Q: A tyrosine on one strand of the target, a MORN repeat protein from Naegleria, meets a strand and both helices of a 79-residue minibinder.

The target sequence is: MSTANAKDKKTKPAGGKKEISDEERSGKCLFYFNDDITYDGEWILNEETMQKQKHGFGIYKDGTNTYEGNFENDIINGKGKMTWANGAQYEGDFVKGQMEGIGVYIWPNKTQKYEGTFVNNKMHGKGRYTSEDGKVWKGYFYDGKGENLERELM

The starting binder is: MKKDYIKFSISKAYKGSKEVYRYTVSARKSDGSELGIPVKDSSKKLSKKEKKREFKKARKLAKLFLKGKSIEEMKEVFR

Here is the predicted structure of the unmutated complex.
Amino acid sequence: MSTANAKDKKTKPAGGKKEISDEERSGKCLFYFNDDITYDGEWILNEETMQKQKHGFGIYKDGTNTYEGNFENDIINGKGKMTWANGAQYEGDFVKGQMEGIGVYIWPNKTQKYEGTFVNNKMHGKGRYTSEDGKVWKGYFYDGKGENLERELM
Amino acid sequence: MKKDYIKFSISKAYKGSKEVYRYTVSARKSDGSELGIPVKDSSKKLSKKEKKREFKKARKLAKLFLKGKSIEEMKEVFR
């Protein structure tokens, strides 16, 4: 029986015999890189380098800082929470490893905070700042600084 | 019915265009939780003596993990 005359639209991967099971393409694991550095979370195989990359939700600790949240190909990206060694925290959007988008930054004293827009790791755009005495100031921030902010009434 | 196990692996990986041998210890508990320890990347295959040296700490860590120790408890053993 001859094959039909229809054009062959089927494409097959080029020759090499590569047998990568689904279990080898992605998963979840506690990685112990050394006494200071661990990652507990989801991973994906980079099939070009044959190296596993952080991808999906996980917890990364480097001995001083902790990040809990989303990764994309080893890069912090998406929603997450960063806790620095000095006690400062940020929870919100990350883009390509930087605080960018909407988030909340809490200073080490836990009383000061900023809620609003971030660009390139800095308060930038519309936001609200809570000072140590509990007063709230709103307005616009540029390059990490607010000017002519308006006191928000309780 | 899964058993706890420790696995010693050698695989090929790439750092840029450079091919390396990646030495890894992994451990898996019967409940499916898994520990992975990247031990070393090397441009040459390690000798038997070098492998013994390089795997020593990782083997101990894997055994502690299988005993149910937390990362913090595992670190304390090697302080």

How do they fit together?

A: All structures and binding effects here are computed predictions, not measurements. That tyrosine is target Tyr32. The binder's third strand forms backbone hydrogen bonds with it and with target Leu30, while the helices pack against both. Binder Tyr14, on the first strand, reaches target Thr49 and Gln51.

Q: The starting binder is the current lead. Is a variant with arginine in place of Leu61 and tryptophan in place of Phe65 worse at binding?

A: Yes, it is predicted to be far worse. In the lead, these first-helix residues rest against target Tyr32 and Leu30, respectively. The variant has no reliable binding arrangement, perhaps because added charge and bulk disrupt that hydrophobic packing.

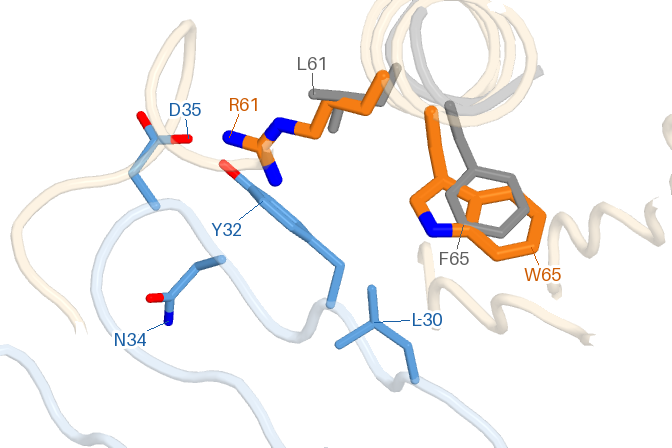
Arg61 and Trp65 are overlaid on the lead's pose near target Leu30 and Tyr32, with old side chains gray, new ones orange and target residues blue. Here and below, any dashes link polar atoms that lie close in one sampled model; only those that persist from model to model count as bonds in the text.

Q: What affinity change is expected with leucine in place of Lys12 and alanine in place of Ile37?

A: A large decrease, with no dependable placement on the target. Binder Lys12 only grazes target Met50, as Ile37 does target Tyr32, so the contacts do not explain the loss.

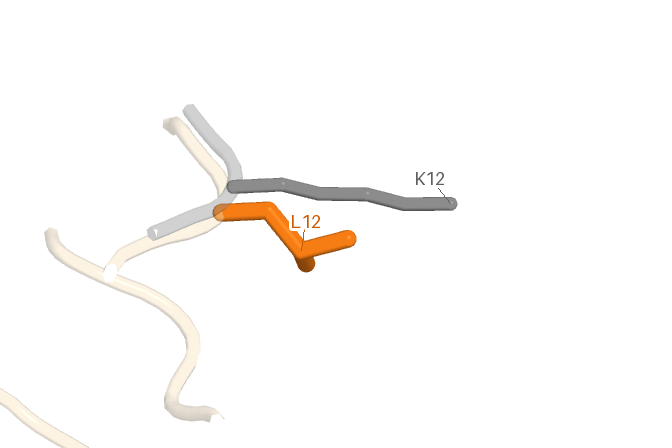
Leucine in place of Lys12 is overlaid on the lead's pose, with no target residue near enough to draw.

Q: My colleague thinks histidine in place of Tyr14 and valine in place of Leu35 would weaken binding. Is that so?

A: Yes, predicted binding falls sharply, and the pose becomes uncertain. In the lead, Tyr14 packs against target Thr49 and Leu35 against target Leu30. Two separate patches change together, so neither mutation can be blamed alone.

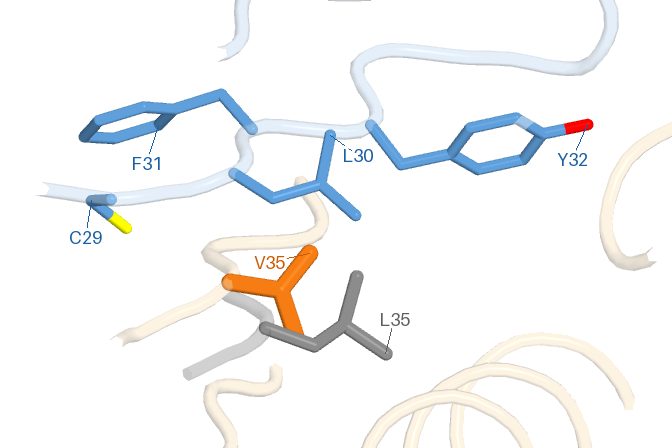
Valine in place of Leu35 appears with target Leu30, Phe31 and Tyr32.

Q: Would methionine in place of Leu35 and lysine in place of Gly36 leave binding unaffected?

A: No, predicted binding drops. Met35 reaches target Tyr32 as well as Leu30, and Lys36 keeps the backbone bonds while adding contact with target Cys29 and Phe31. However, the binder shifts: its Tyr14 leaves target Thr49 and its Arg22 leaves target Gln51, which may outweigh the gains.

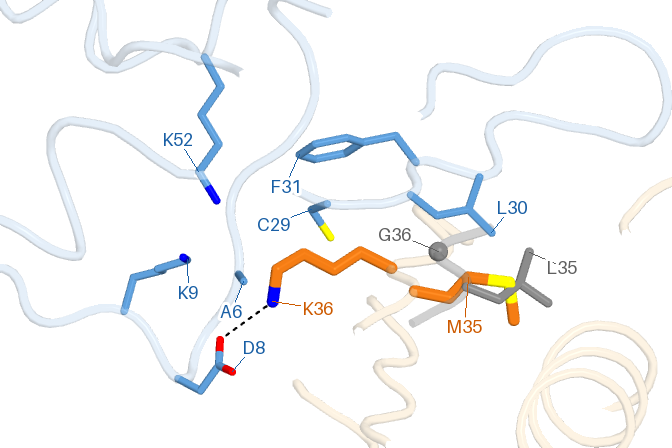
The new Met35 and Lys36 appear with target Cys29, Leu30, Phe31 and Lys52.

Q: True or false: lysine in place of Glu34 and valine in place of Met74 would cost some binding.

A: True, and the predicted loss is large. In the lead, Glu34 lies against target Cys29 and bonds to the backbone of Leu30, while second-helix Met74 meets target Tyr32. The variant cannot be placed reliably; either the reversed charge or the shorter side chain could be responsible.

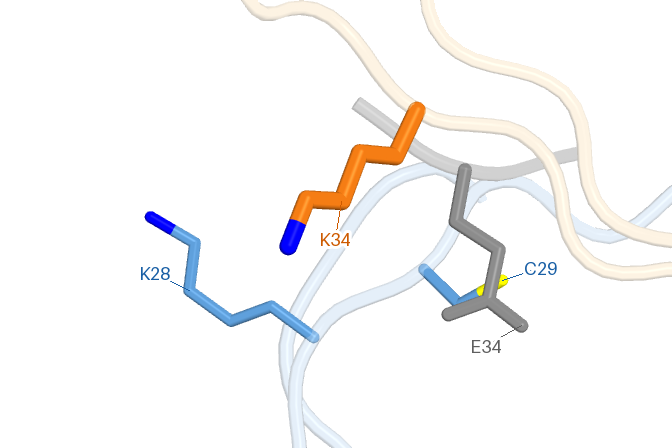
Lysine in place of Glu34 appears with target Lys28 and Cys29.

Q: Does the variant with glutamate in place of Gly36 and leucine in place of Pro38 bind less well than the current lead?

A: No, it is predicted to bind far better and becomes the current lead. Glu36 keeps glycine's backbone bonds, packs against target Phe31 and forms a salt bridge with target Lys52. Leu38 retains contact with target Phe33 and adds a backbone bond to Tyr32, plausibly because leucine has the amide hydrogen that proline lacks. The binder shifts, bringing Ile37 onto target Tyr32, while Tyr14 loses its bonds to target Thr49 and Gln51. Either mutation, or both, may supply the gain.

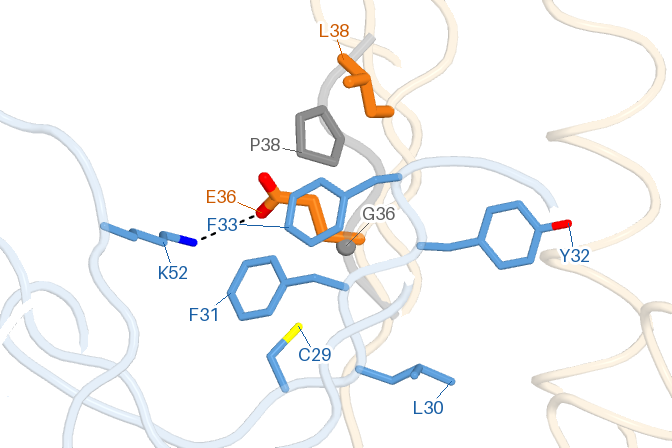
The new Glu36 and Leu38 appear with target Phe31, Tyr32, Phe33 and Lys52.

Q: Is a variant of that lead worse with phenylalanine in place of Glu34, valine in place of Leu38 and histidine in place of Ile71?

A: Yes, far worse in the prediction, with no trustworthy pose. The lead's Glu34 and Leu38 pair with the target strand, and Ile71 sits against target Leu30, Tyr32 and Thr38. Polar histidine may suit that patch poorly, though its effect is not isolated.

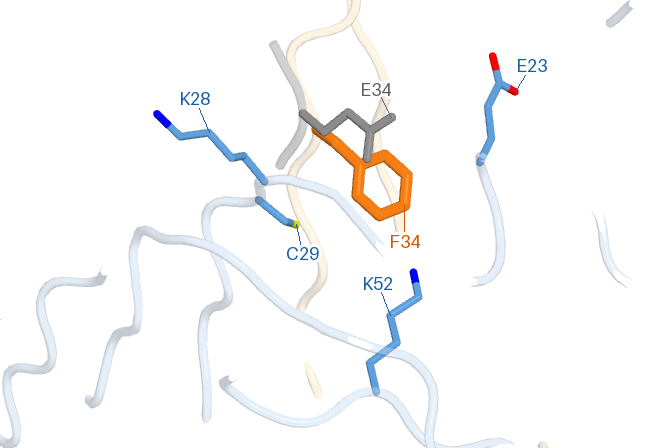
Phenylalanine in place of Glu34 appears with target Glu23, Lys28, Cys29 and Lys52.

Q: How is affinity expected to change with leucine in place of Arg28 and glutamine in place of Ile37?

A: A steep decrease is expected, and the binder's placement is unresolved. Its second-strand Arg28 makes no consistent target contact, whereas Ile37 leans on target Tyr32. Glutamine may weaken that packing, or losing arginine may disturb the binder's own fold.

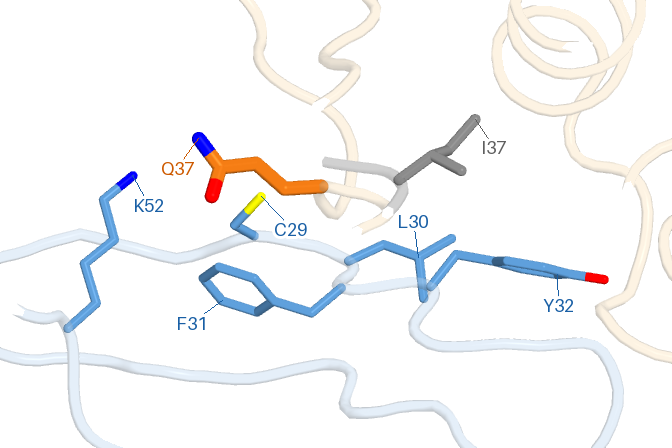
Glutamine in place of Ile37 is overlaid on the lead's pose near target Phe31 and Tyr32.

Q: Would alanine in place of Glu34 and arginine in place of Glu36 give poorer binding, as my colleague suspects?

A: Yes, predicted binding is weaker. Ala34 preserves the old contacts. Arg36 keeps the backbone bonds and packing, but puts a positive charge beside target Lys52 where there was a salt bridge, a likely source of the loss. Binder Kas75's contact with target Tyr32 also disappears.

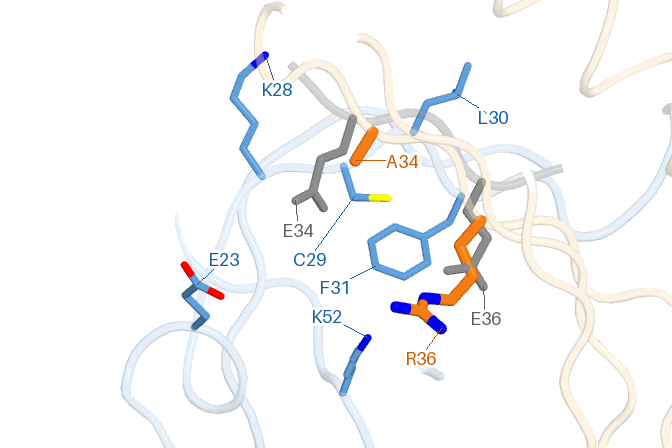
The new Ala34 and Arg36 appear with target Cys29, Leu30, Phe31 and Lys52.

Q: Would binding be unchanged by alanine in place of Glu36, leucine in place of Phe65 and phenylalanine in place of Glu72?

A: No, computed binding drops greatly, and no clear pose emerges. The replacements cannot form the salt bridges from Glu36 to target Lys52 and from Glu72 to target Lys61. The aromatic ring against target Leu30 goes too, and any of these losses could matter.

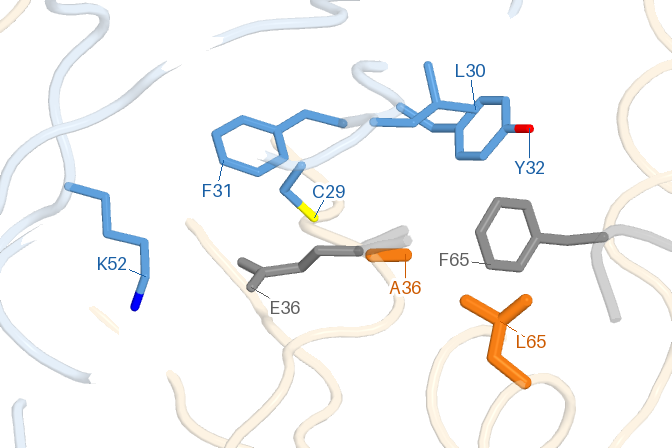
The new Ala36 and Leu65 appear with target Leu30, Phe31, Tyr32 and Lys52.

Q: True or false: phenylalanine in place of Tyr14 and histidine in place of Leu35 would sacrifice binding.

A: True, much of the predicted binding is lost, along with any reliable pose. Tyr14 only brushes target Gln51 in this lead, while Leu35 packs against target Leu30. That suggests, without proving, that a polar ring at binder position 35 is the problem.

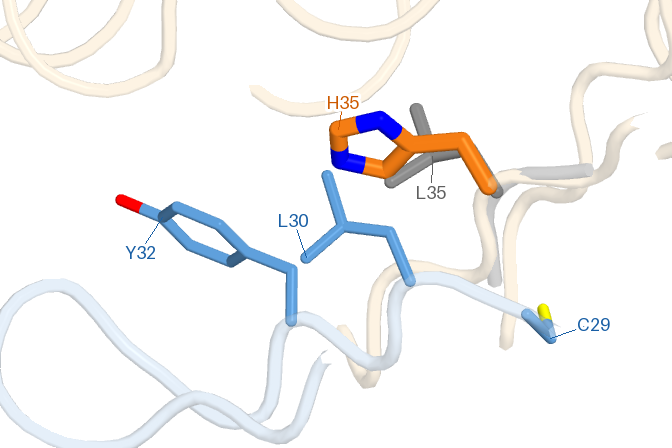
Histidine in place of Leu35 is overlaid on the lead's pose near target Cys29, Leu30 and Tyr32.

Q: Does a variant with valine in place of each of Ala13, Ile37 and Phe78 bind less well?

A: No, it is predicted to bind better, and all three mutations join the current lead. Where alanine merely skimmed target Gln51, Val13 packs against both Met50 and Gln51. Val37 stays on target Tyr32, and Val78 lightly touches target Tyr32 and Asp36, where phenylalanine had no lasting contact. As the pose shifts, binder Tyr14 regains target Thr49 and meets Met50, although binder Lys57 and Lys75 lose their bonds to target Asp35. Closer first-strand packing may explain the net gain.

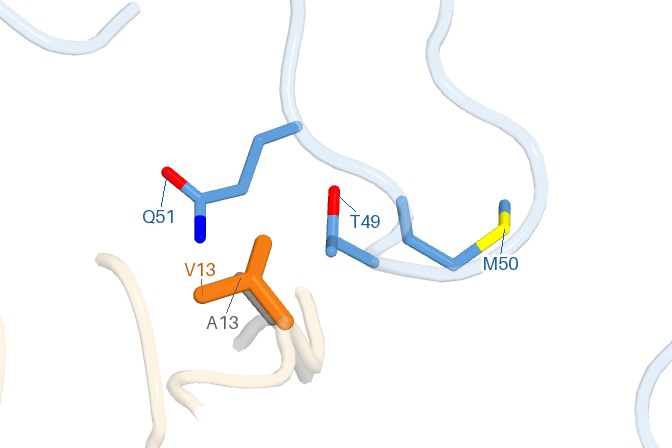
Valine in place of Ala13 appears with target Thr49, Met50 and Gln51, the old binder overlaid on the new pose.

Q: Against this lead, is binding worse with aspartate in place of Leu35 and phenylalanine in place of Leu38?

A: Yes, it is predicted to be far worse, with no settled arrangement. The two leucines cover target Leu30 and Phe33, respectively. Burying aspartate against a hydrophobic side chain is probably costly, and phenylalanine may also crowd its site.

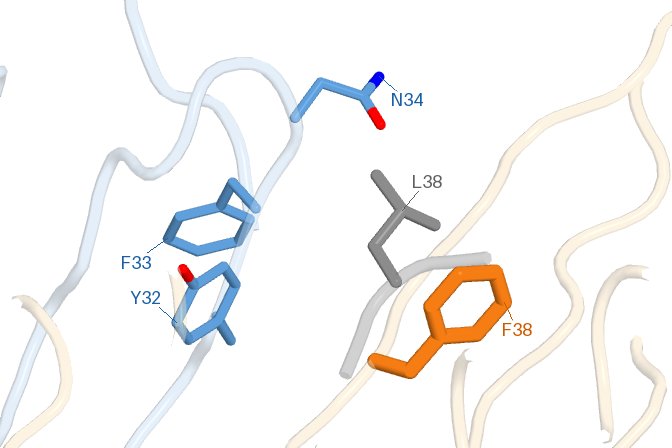
Phenylalanine in place of Leu38 is overlaid on the lead's pose near target Tyr32, Phe33 and Asn34.

Q: What is the expected affinity change with leucine in place of Lys15 and lysine in place of Glu36?

A: A decrease is predicted. Leu15 loses a faint contact with target Gln51. Lys36 keeps the strand pairing but, like arginine, trades the salt bridge for probable repulsion from target Lys52. Binder Val13 also comes away from target Gln51, and Tyr14 from target Thr49.

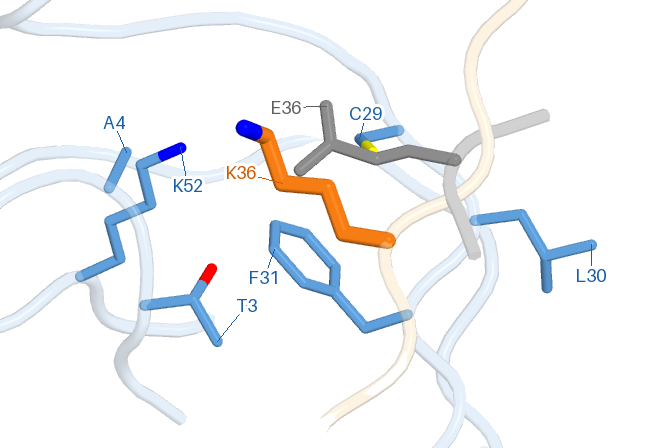
Lysine in place of Glu36 appears with target Cys29, Phe31 and Lys52.

Q: My colleague expects weaker binding with isoleucine in place of Glu34 and methionine in place of Glu72. Do you agree?

A: No, predicted binding is comparable, and the current lead stays. Ile34 keeps the backbone bond to target Leu30 and adds packing against Cys29, while Met72 gives up the salt bridge to target Lys61. Either both effects are small or they cancel.

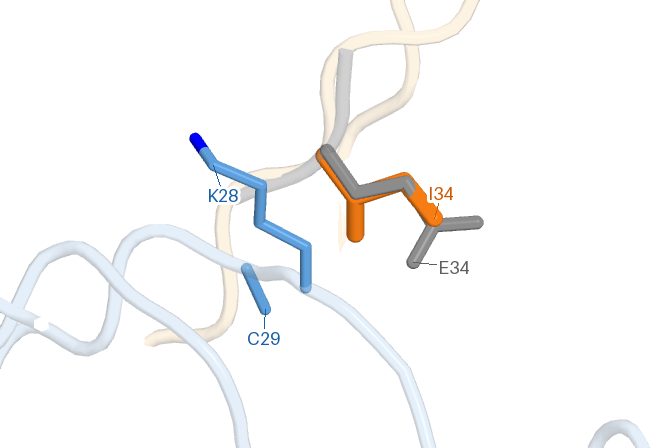
Isoleucine in place of Glu34 appears with target Lys28 and Cys29.

Q: Would glutamate in place of Lys12, isoleucine in place of Val13 and valine in place of Leu35 leave binding unaffected?

A: Yes, essentially unaffected in the prediction, so the lead is kept. Glu12 barely reaches target Met50, just as lysine does. Ile13 still meets target Met50 and Gln51, and Val35 still meets target Leu30, though the pose shifts and binder Lys57 loses a salt bridge to target Asp36. Since Val35 is tolerated here, its earlier poor result may reflect the accompanying His14 or the different lead.

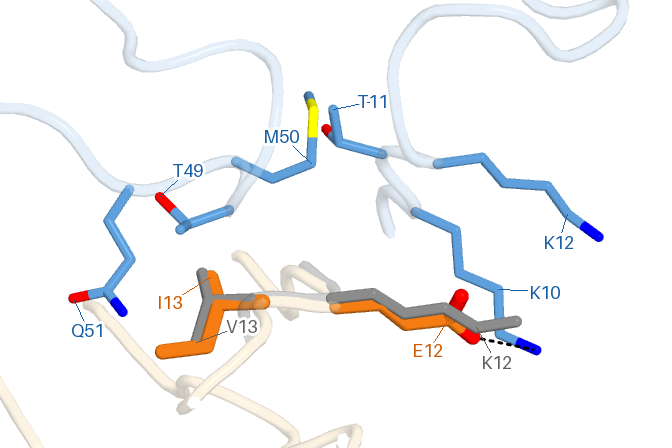
The new Glu12 and Ile13 appear with target Thr49, Met50 and Gln51, the old binder overlaid on the new pose.

Q: True or false: arginine in place of Tyr14, glutamine in place of Glu36 and isoleucine in place of Val37 would cost binding.

A: True, predicted binding is lower. Arg14 keeps the bond to target Gln51 but loses hold of Thr49 and Met50. Gln36 offers target Lys52 a neutral hydrogen bond instead of a salt bridge, and Ile37 still meets target Tyr32. The first two mutations seem the likelier causes.

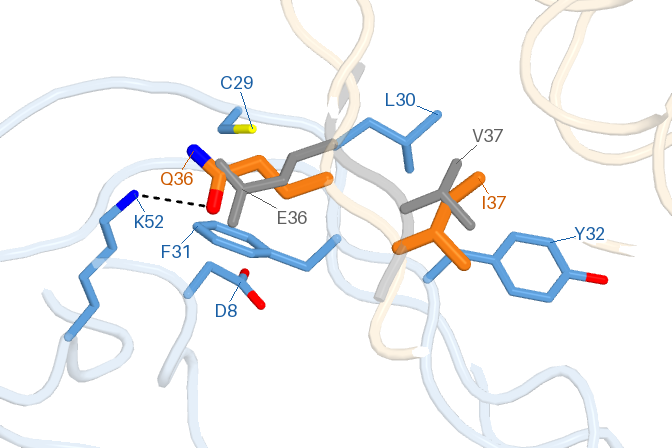
The new Gln36 and Ile37 appear with target Phe31, Tyr32 and Lys52.

Q: Which design is best overall?

A: The one carrying Val13, Glu36, Val37, Leu38 and Val78. It is predicted to bind far better than the start, with a confidently modelled interface.

Its sequence is: MKKDYIKFSISKVYKGSKEVYRYTVSARKSDGSELEVLVKDSSKKLSKKEKKREFKKARKLAKLFLKGKSIEEMKEVVR

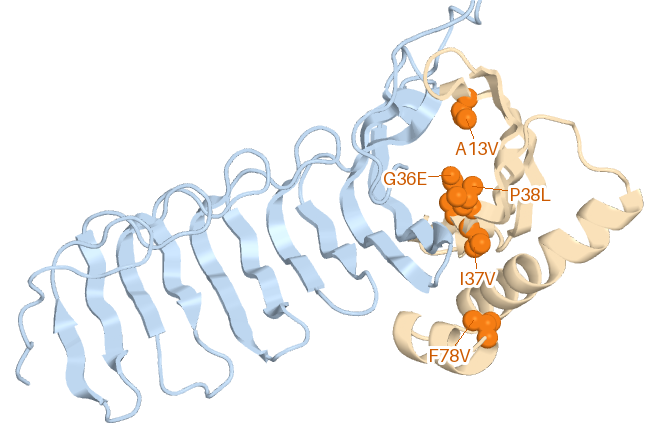
The final complex shows the target in pale blue and the binder in pale orange, with side chains that differ from the start as orange spheres.

Q: What does this target want from a binder?

A: The predictions favor a strand whose positions 34, 36 and 38 pair with the backbone of target Leu30 and Tyr32. Along it, they favor aliphatic residues at 35 and 37, glutamate at 36 facing target Lys52, and leucine at 38 against target Phe33. Position 34 keeps its backbone bond as glutamate, alanine or isoleucine.

On the first strand, they favor valine or isoleucine at 13 and tyrosine at 14, covering target Thr49 through Gln51. On the helices, they favor keeping hydrophobic Leu61, Phe65 and Ile71 over target Tyr32 and Leu30. The clearest thing to avoid is positive charge at binder position 36. Polar or charged residues at 35, 37, 61 and 71 also look unfavorable, although each appears only alongside other mutations.